How does a small helical protein hold on to a surface that mixes greasy side chains with exposed backbone and a scattering of negative charges? It has to cover the nonpolar parts while giving any polar group it buries a substitute for water. That is the problem posed by this site on a DUF3224 domain-containing protein from Pseudonocardiaceae.

The target sequence is: MSTNTYTMTSWDEHVVAGTDTGPRYAHAHATFTYQGVIEGTASVDYLLYYDEATGHGGQRAPGYGRIEGSVAGRSGTFVIRHDVAYSDDGISDRFTVVPGSGTGELTGLSGSGTAASASETVPYTFDYHLPERRAESANTRTRTADTP

The starting minibinder, 85 residues long, is: SIYEKMAEELVEDFDPELLFEYILEYDALEVVKSLFKKIKEEFPEHSIDGMRMESLFRNLIERGNYDALKVAIKELEKFLEKIKQ

All the structures and binding effects described here, however plausible, are computed predictions and have not been measured.

The binder meets the target mainly through its fourth helix. Near the start of that helix, I48, M51 and R52 lie against a patch that includes the target's M8, W11, Y86 and I91. Farther along, the helix runs beside the target strand carrying D12, E13 and H14, and ends near a target loop bearing D20. Each mutant is compared with the baseline, the most favorable design up to that point.

The first mutant is N65→D, in the binder loop after helix 4, where the asparagine rests against the target's D20 and hydrogen-bonds to it. The edit is predicted to be harmful. The mutant has no reliably placed complex, so its contacts are unknown. A likely cause is that aspartate replaces a hydrogen-bond donor with a negative charge right beside another carboxylate.

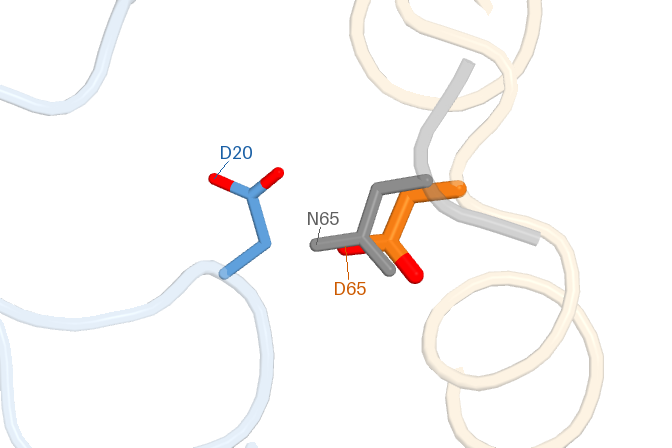
N65→D beside the target's D20, with the old side chain in gray, the new one in orange and target residues in blue. The close-ups each come from a single predicted structure, whose polar contacts are dashed; only those that persist from model to model count as bonds in the text.

Next come S47→N and A68→T together. The binder's S47, at the start of helix 4, hydrogen-bonds to the target's E120, including its backbone, while A68 in helix 5 touches the target's D20. This pair is predicted to be harmful, and again the binder's placement is uncertain. Both edits enlarge a small residue at the interface, so crowding is possible, but neither can be singled out.

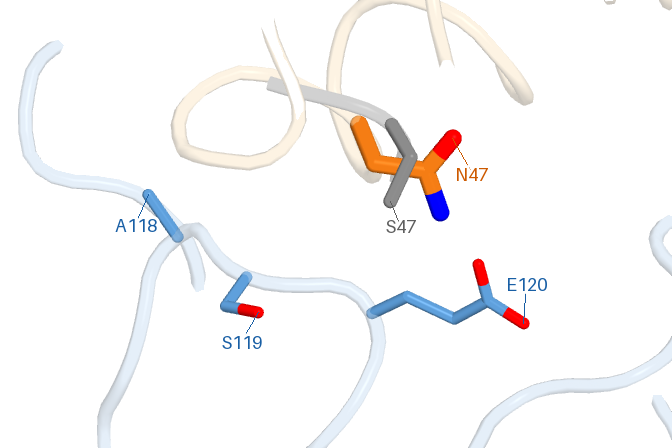
S47→N with the target's A118, S119 and E120.

L56→R changes a leucine in helix 4 that has no consistent contact with the target. The edit is predicted to be helpful, and it enters the baseline. The arginine hydrogen-bonds to the backbone of the target's D20, although it also brings its positive charge close to the target's R24. Reaching the loop with a long, polar side chain seems to outweigh any repulsion.

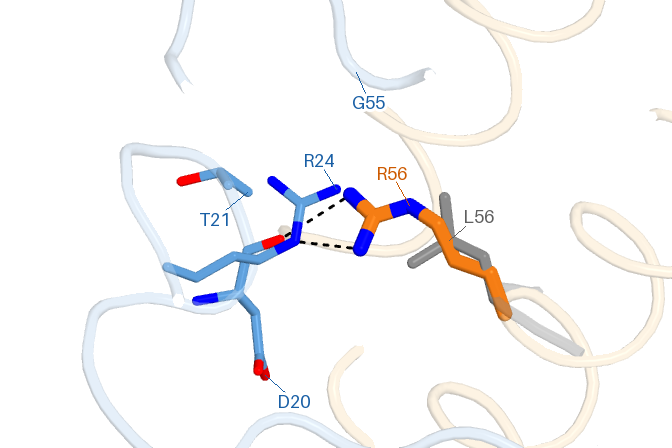
L56→R with the target's D20, T21 and R24.

The binder's M51 lies against the target's M8 and S10, and the next mutant makes M51→T. The change is predicted to be harmful. Threonine keeps M8, touches W11 and hydrogen-bonds to E120, but it loses S10, and the binder's K82 no longer rests on the target's D88. A short, branched side chain probably covers this strand less well than flexible methionine, even with a hydrogen bond added.

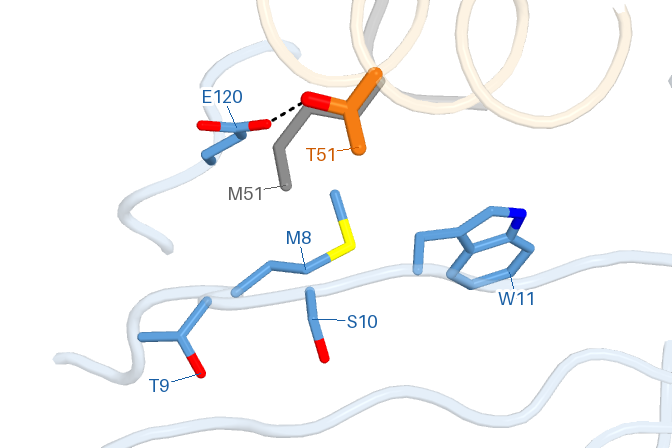
M51→T with the target's M8, T9, S10, W11 and E120.

Toward the far end of helix 4, L60→M replaces a leucine that leans on the target's D20. This one is predicted to be harmless, with no real gain either, so the baseline keeps leucine. Methionine only grazes D20, which suggests that this nonpolar contact contributes little.

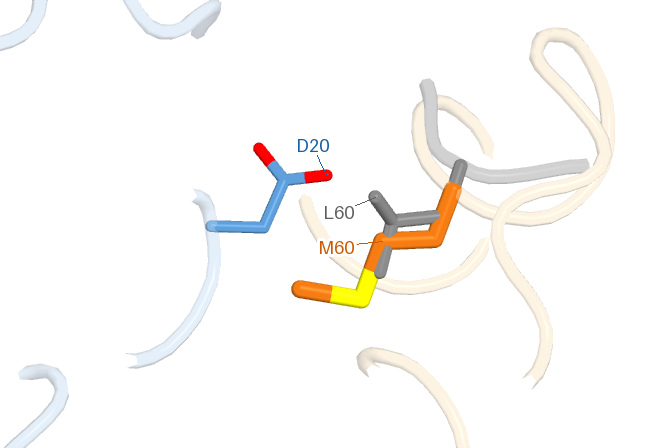
L60→M next to the target's D20.

R52→Y alters the middle of the interface, where the binder's arginine lies against the target's W11 and Y86 and hydrogen-bonds to Y50. The swap is predicted to be harmful. Tyrosine still touches both rings and adds M8, and the binder's D49 now meets Y86, but the bond to Y50 is gone. Arginine may suit this spot because it can lie along aromatic rings while donating a hydrogen bond from its charged tip.

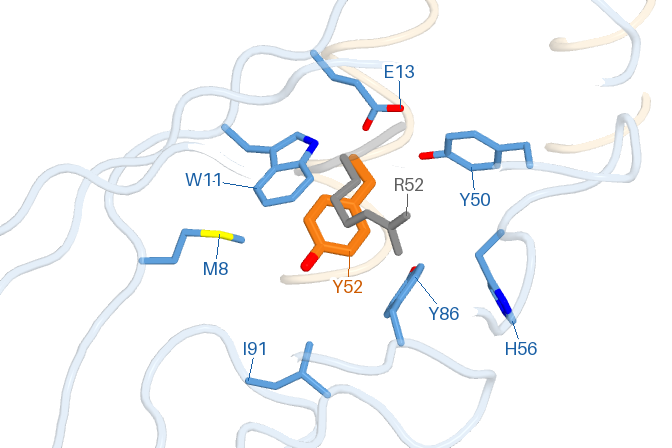
R52→Y with the target's M8, W11, Y50 and Y86.

R52→Q puts a shorter, neutral side chain in place of the same arginine, with its contacts to W11, Y86 and Y50. Glutamine, too, is predicted to be harmful. Of those partners it retains only W11. Elsewhere, the binder's I48 loses a backbone hydrogen bond to the target's A118, and K82 loses contact with the target's D88. Polarity alone appears insufficient, since neither replacement matches arginine's combination of reach, charge and hydrogen bonding.

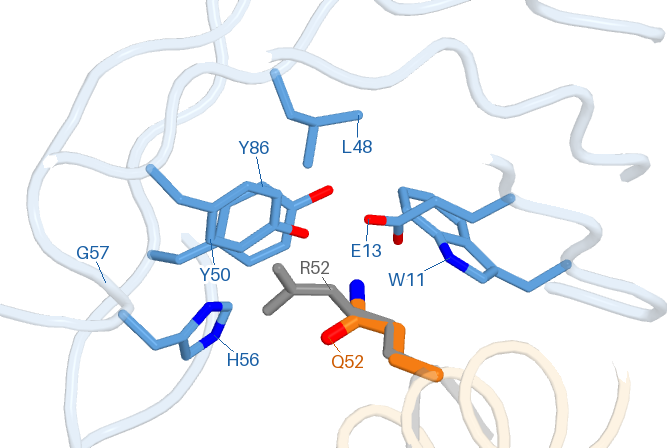
R52→Q with the target's W11, Y50 and Y86.

I48→P changes a well-surrounded binder residue. The isoleucine touches the target's M8, Y86, I91 and the loop from A118 to E120, and it forms that backbone hydrogen bond with A118. Proline here is predicted to be harmful. It touches only S119 and E120, while the binder also loses the S47 bond to the E120 backbone and the K82 salt bridge to D88. Proline has no backbone NH to donate and little reach toward the nonpolar patch, which could account for the losses.

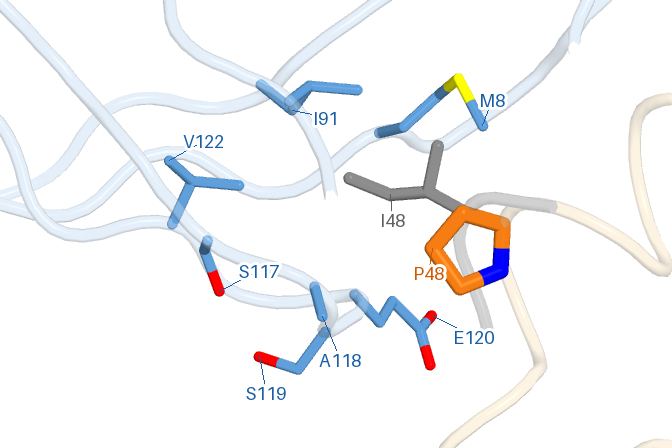
I48→P with the target's M8, I91, A118, S119 and E120.

Another mutant combines I48→V, at that same position between the patch and the loop, with R63→Y, which replaces a binder arginine that forms a salt bridge with the target's D20. Together they are predicted to be very harmful, and no dependable binding arrangement emerges. Valine offers less nonpolar surface and tyrosine cannot form the salt bridge, so either or both could be responsible.

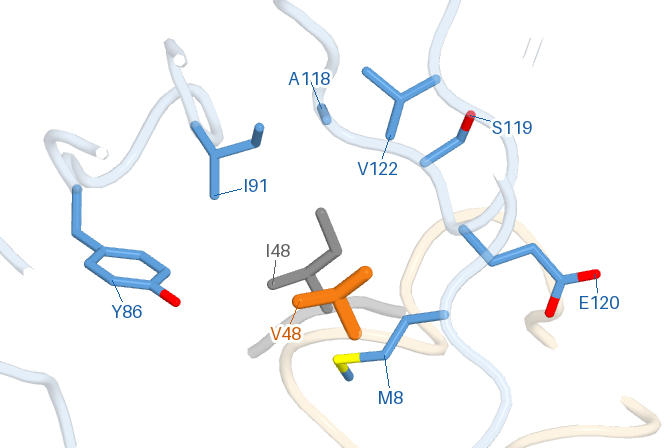
I48→V with the target's M8, Y86, I91 and A118.

R56→Y revisits the binder arginine that bonds to the backbone of the target's D20 and sits near R24. The exchange is predicted to be harmless but brings no advantage, and arginine stays. Tyrosine makes a hydrogen bond to the same backbone. The binder's E75 picks up the target's T54, while K82 loses its contact with D88. The advantage over leucine therefore probably comes from reaching the loop with a hydrogen bond, with no need for positive charge.

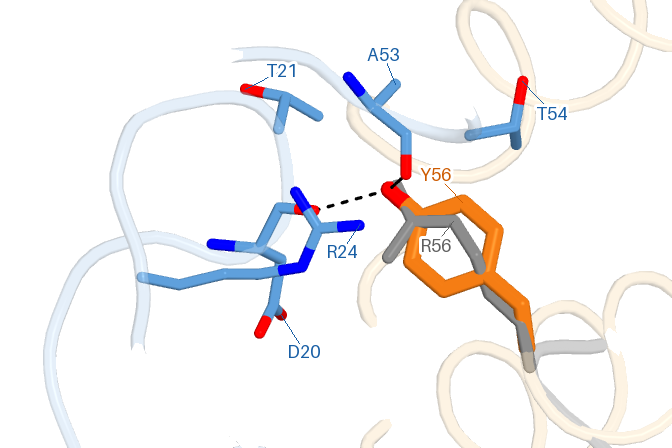
R56→Y with the target's D20, T21 and R24.

With S55→K, the edit falls on a binder serine that sits against the target's W11 and hydrogen-bonds to the backbone of E13. It is predicted to be strongly harmful, and the complex can no longer be modelled with confidence. Lysine might look attractive near the acidic D12 and E13, but the helix probably lies too close to the strand here to admit a long side chain.

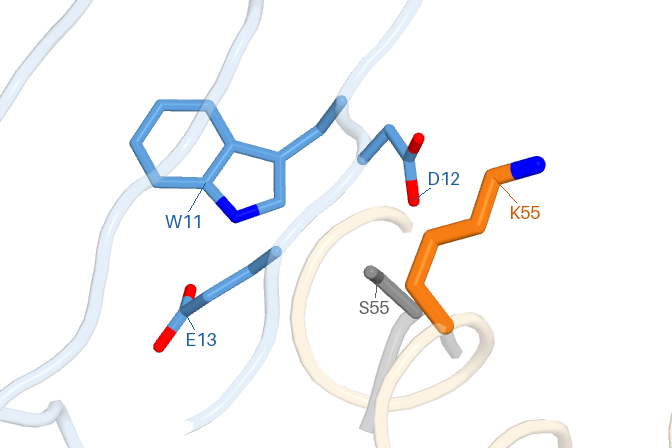
S55→K with the target's W11, D12 and E13.

I48→Y puts an aromatic ring in place of the isoleucine that touches the target's M8, Y86, I91 and A118 to E120. The ring is predicted to be helpful and joins R56 in the baseline. Tyrosine gives up Y86 but reaches V122, keeping M8, I91, S119, E120 and the backbone bond with A118. The binder's M51 also gains contact with E120, and K82 bonds to the backbone of D88. The larger side chain likely fills this space more completely.

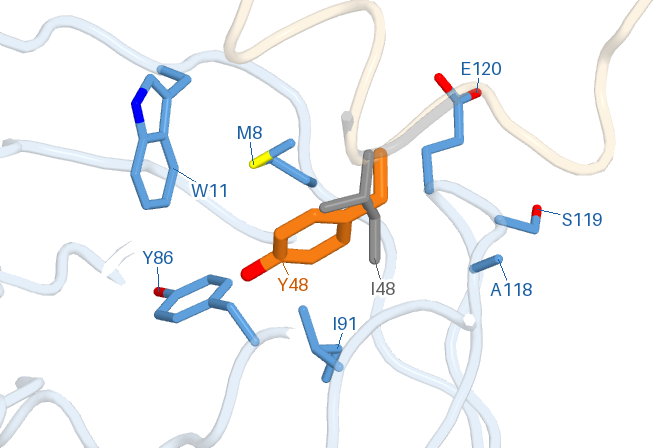
I48→Y with the target's M8, W11, Y86, I91 and E120.

The following mutant pairs Y48→F with R58→E. The binder's tyrosine reaches the target's M8, I91 and V122, and its R58 hydrogen-bonds to the backbone of W11. The combination is predicted to be very harmful. Phenylalanine keeps most of tyrosine's contacts, trading V122 for Y86, while glutamate finds no lasting partner and K82 loses its bond to the D88 backbone. Reversing a charge near the target's D12 is a plausible culprit, but the missing tyrosine hydroxyl cannot be ruled out.

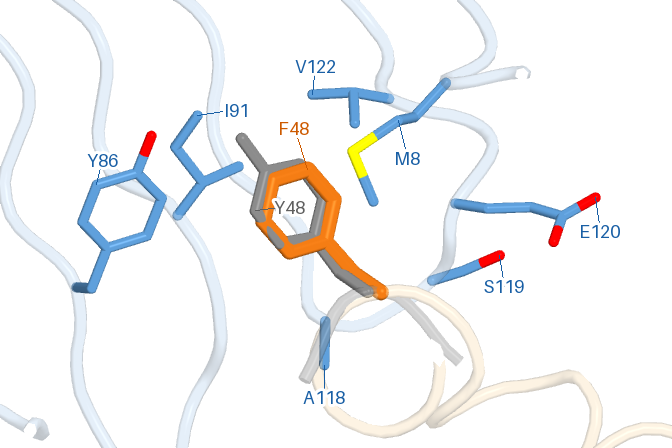
Y48→F with the target's M8, Y86, I91 and V122.

Y48→I and E75→D remove the same ring from its place among M8, I91 and V122, and shorten a helix 5 glutamate that has no regular partner in this baseline. The result is predicted to be harmful. Isoleucine misses V122, and aspartate stays clear of the target. The binder gains hydrogen bonds from S47 to E120 and N59 to E13, but loses those from E45 to S119 and R56 to D20, along with the contact between M51 and E120. This fits the earlier preference for tyrosine over isoleucine, although the second edit may contribute.

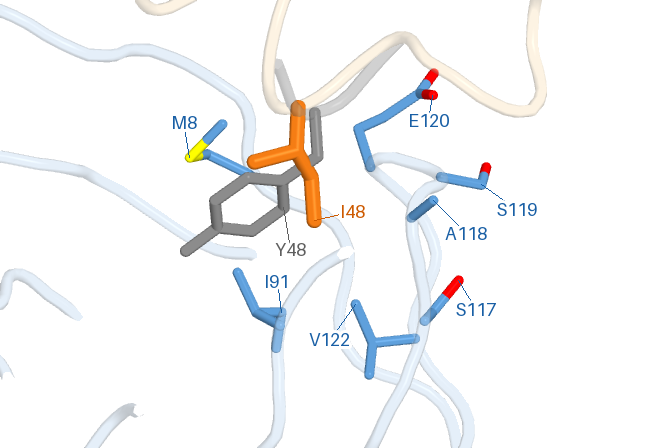
Y48→I with the target's M8, I91, A118 and V122.

S47→V acts alone on the binder serine that touches the target's E120 and bonds to its backbone. Valine is predicted to be severely harmful. It touches S119 and E120, but the hydrogen bond is gone, as are the backbone bonds from the binder's E45 to S119 and Y48 to A118, and the M51 contact with T9. New interactions, from Y48 to the S119 backbone and from R52 to E13, do not compensate. A small hydroxyl side chain seems to help seat the start of the helix against this loop.

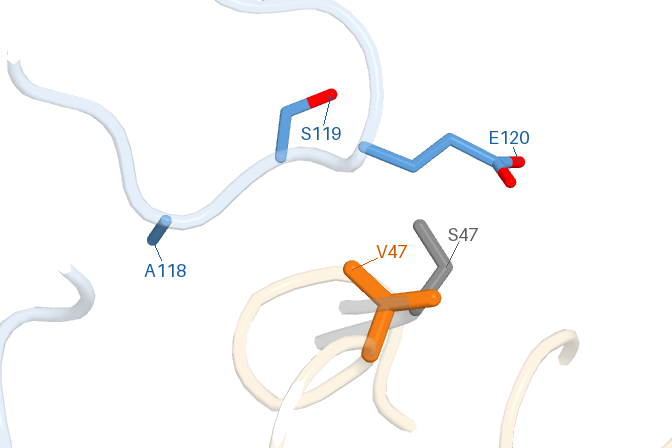
S47→V with the target's A118, S119 and E120.

H46→A and D49→N change two binder residues on the fringe of the interface. H46, in the loop before helix 4, just brushes the target's A118, and D49 makes only glancing contact with S87 and A118. The pair is predicted to be helpful, so both edits are carried forward. Alanine remains marginal, whereas asparagine hydrogen-bonds to the backbone of S87. The binder does give up the E45 bond to S119, the M51 contact with S10 and the K82 bond to the D88 backbone. Adding a donor and removing a negative charge near the target's D88 and D89 could explain the gain, but the two edits are not tested separately.

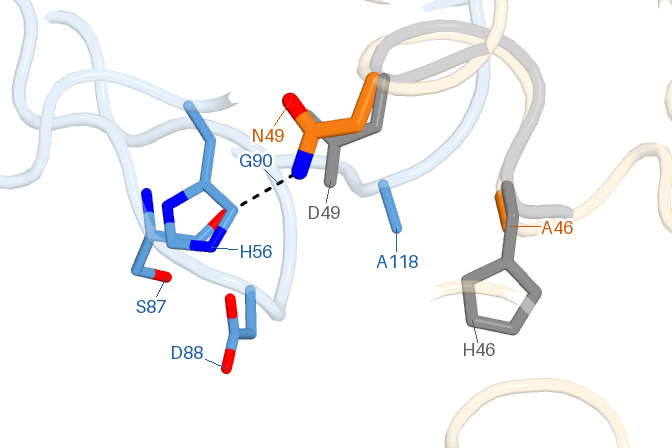
D49→N and H46→A with the target's S87, D88 and A118.

A46→L then enlarges that binder alanine, which hardly meets the target's A118. The larger residue is predicted to be harmful, and the baseline stands. Leucine makes equally little contact, while the binder's E45 regains its backbone bond with S119 and N59 touches the target's H14. These contacts do not explain the decline.

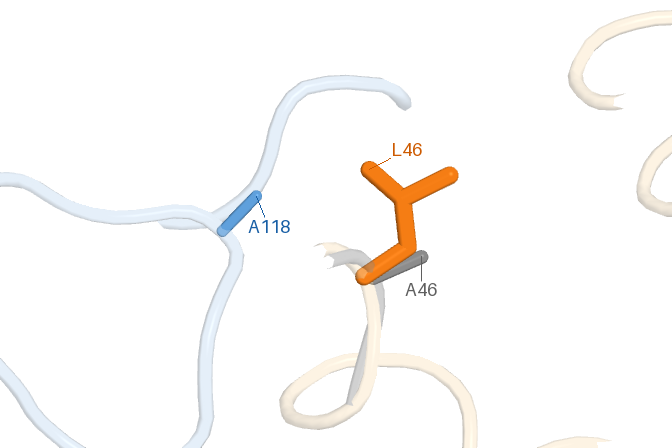
A46→L near the target's A118.

The best design overall carries H46→A, I48→Y, D49→N and L56→R. It is predicted to bind far better than the starting design, with a confidently modelled interface.

Its sequence is: SIYEKMAEELVEDFDPELLFEYILEYDALEVVKSLFKKIKEEFPEASYNGMRMESRFRNLIERGNYDALKVAIKELEKFLEKIKQ

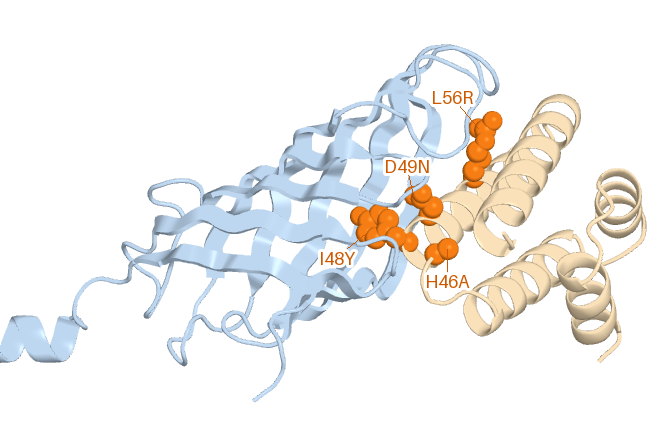
The whole final complex, with the target in pale blue, the binder in pale orange and the side chains that differ from the start as orange spheres.

The predictions favor a binder whose fourth helix covers the target's nonpolar patch and hydrogen-bonds to the backbone around it. At the center, they favor tyrosine at binder position 48 to reach the target's M8, I91 and V122, methionine at 51 along the strand, and arginine at 52 to span W11, Y86 and Y50. Small serines suit 47 and 55, where the helix runs close to the target's backbone. Position 56 benefits from a long hydrogen-bonding side chain, either arginine or tyrosine, and alanine at 46 with asparagine at 49 is favored as a pair.

Around the edge, the modelled interface meets the target's acidic residues with donors and positive charges: the binder's K40 at E120, R63 and N65 at D20, and K82 at D88 and D89. R58 is worth keeping too, though the evidence for it and for R63 comes from paired edits. The predictions argue against a negative charge at 65, proline at 48, lysine at 55, valine at 47 and leucine at 46, and against giving up the long side chains at 51 and 52 for a new contact or two.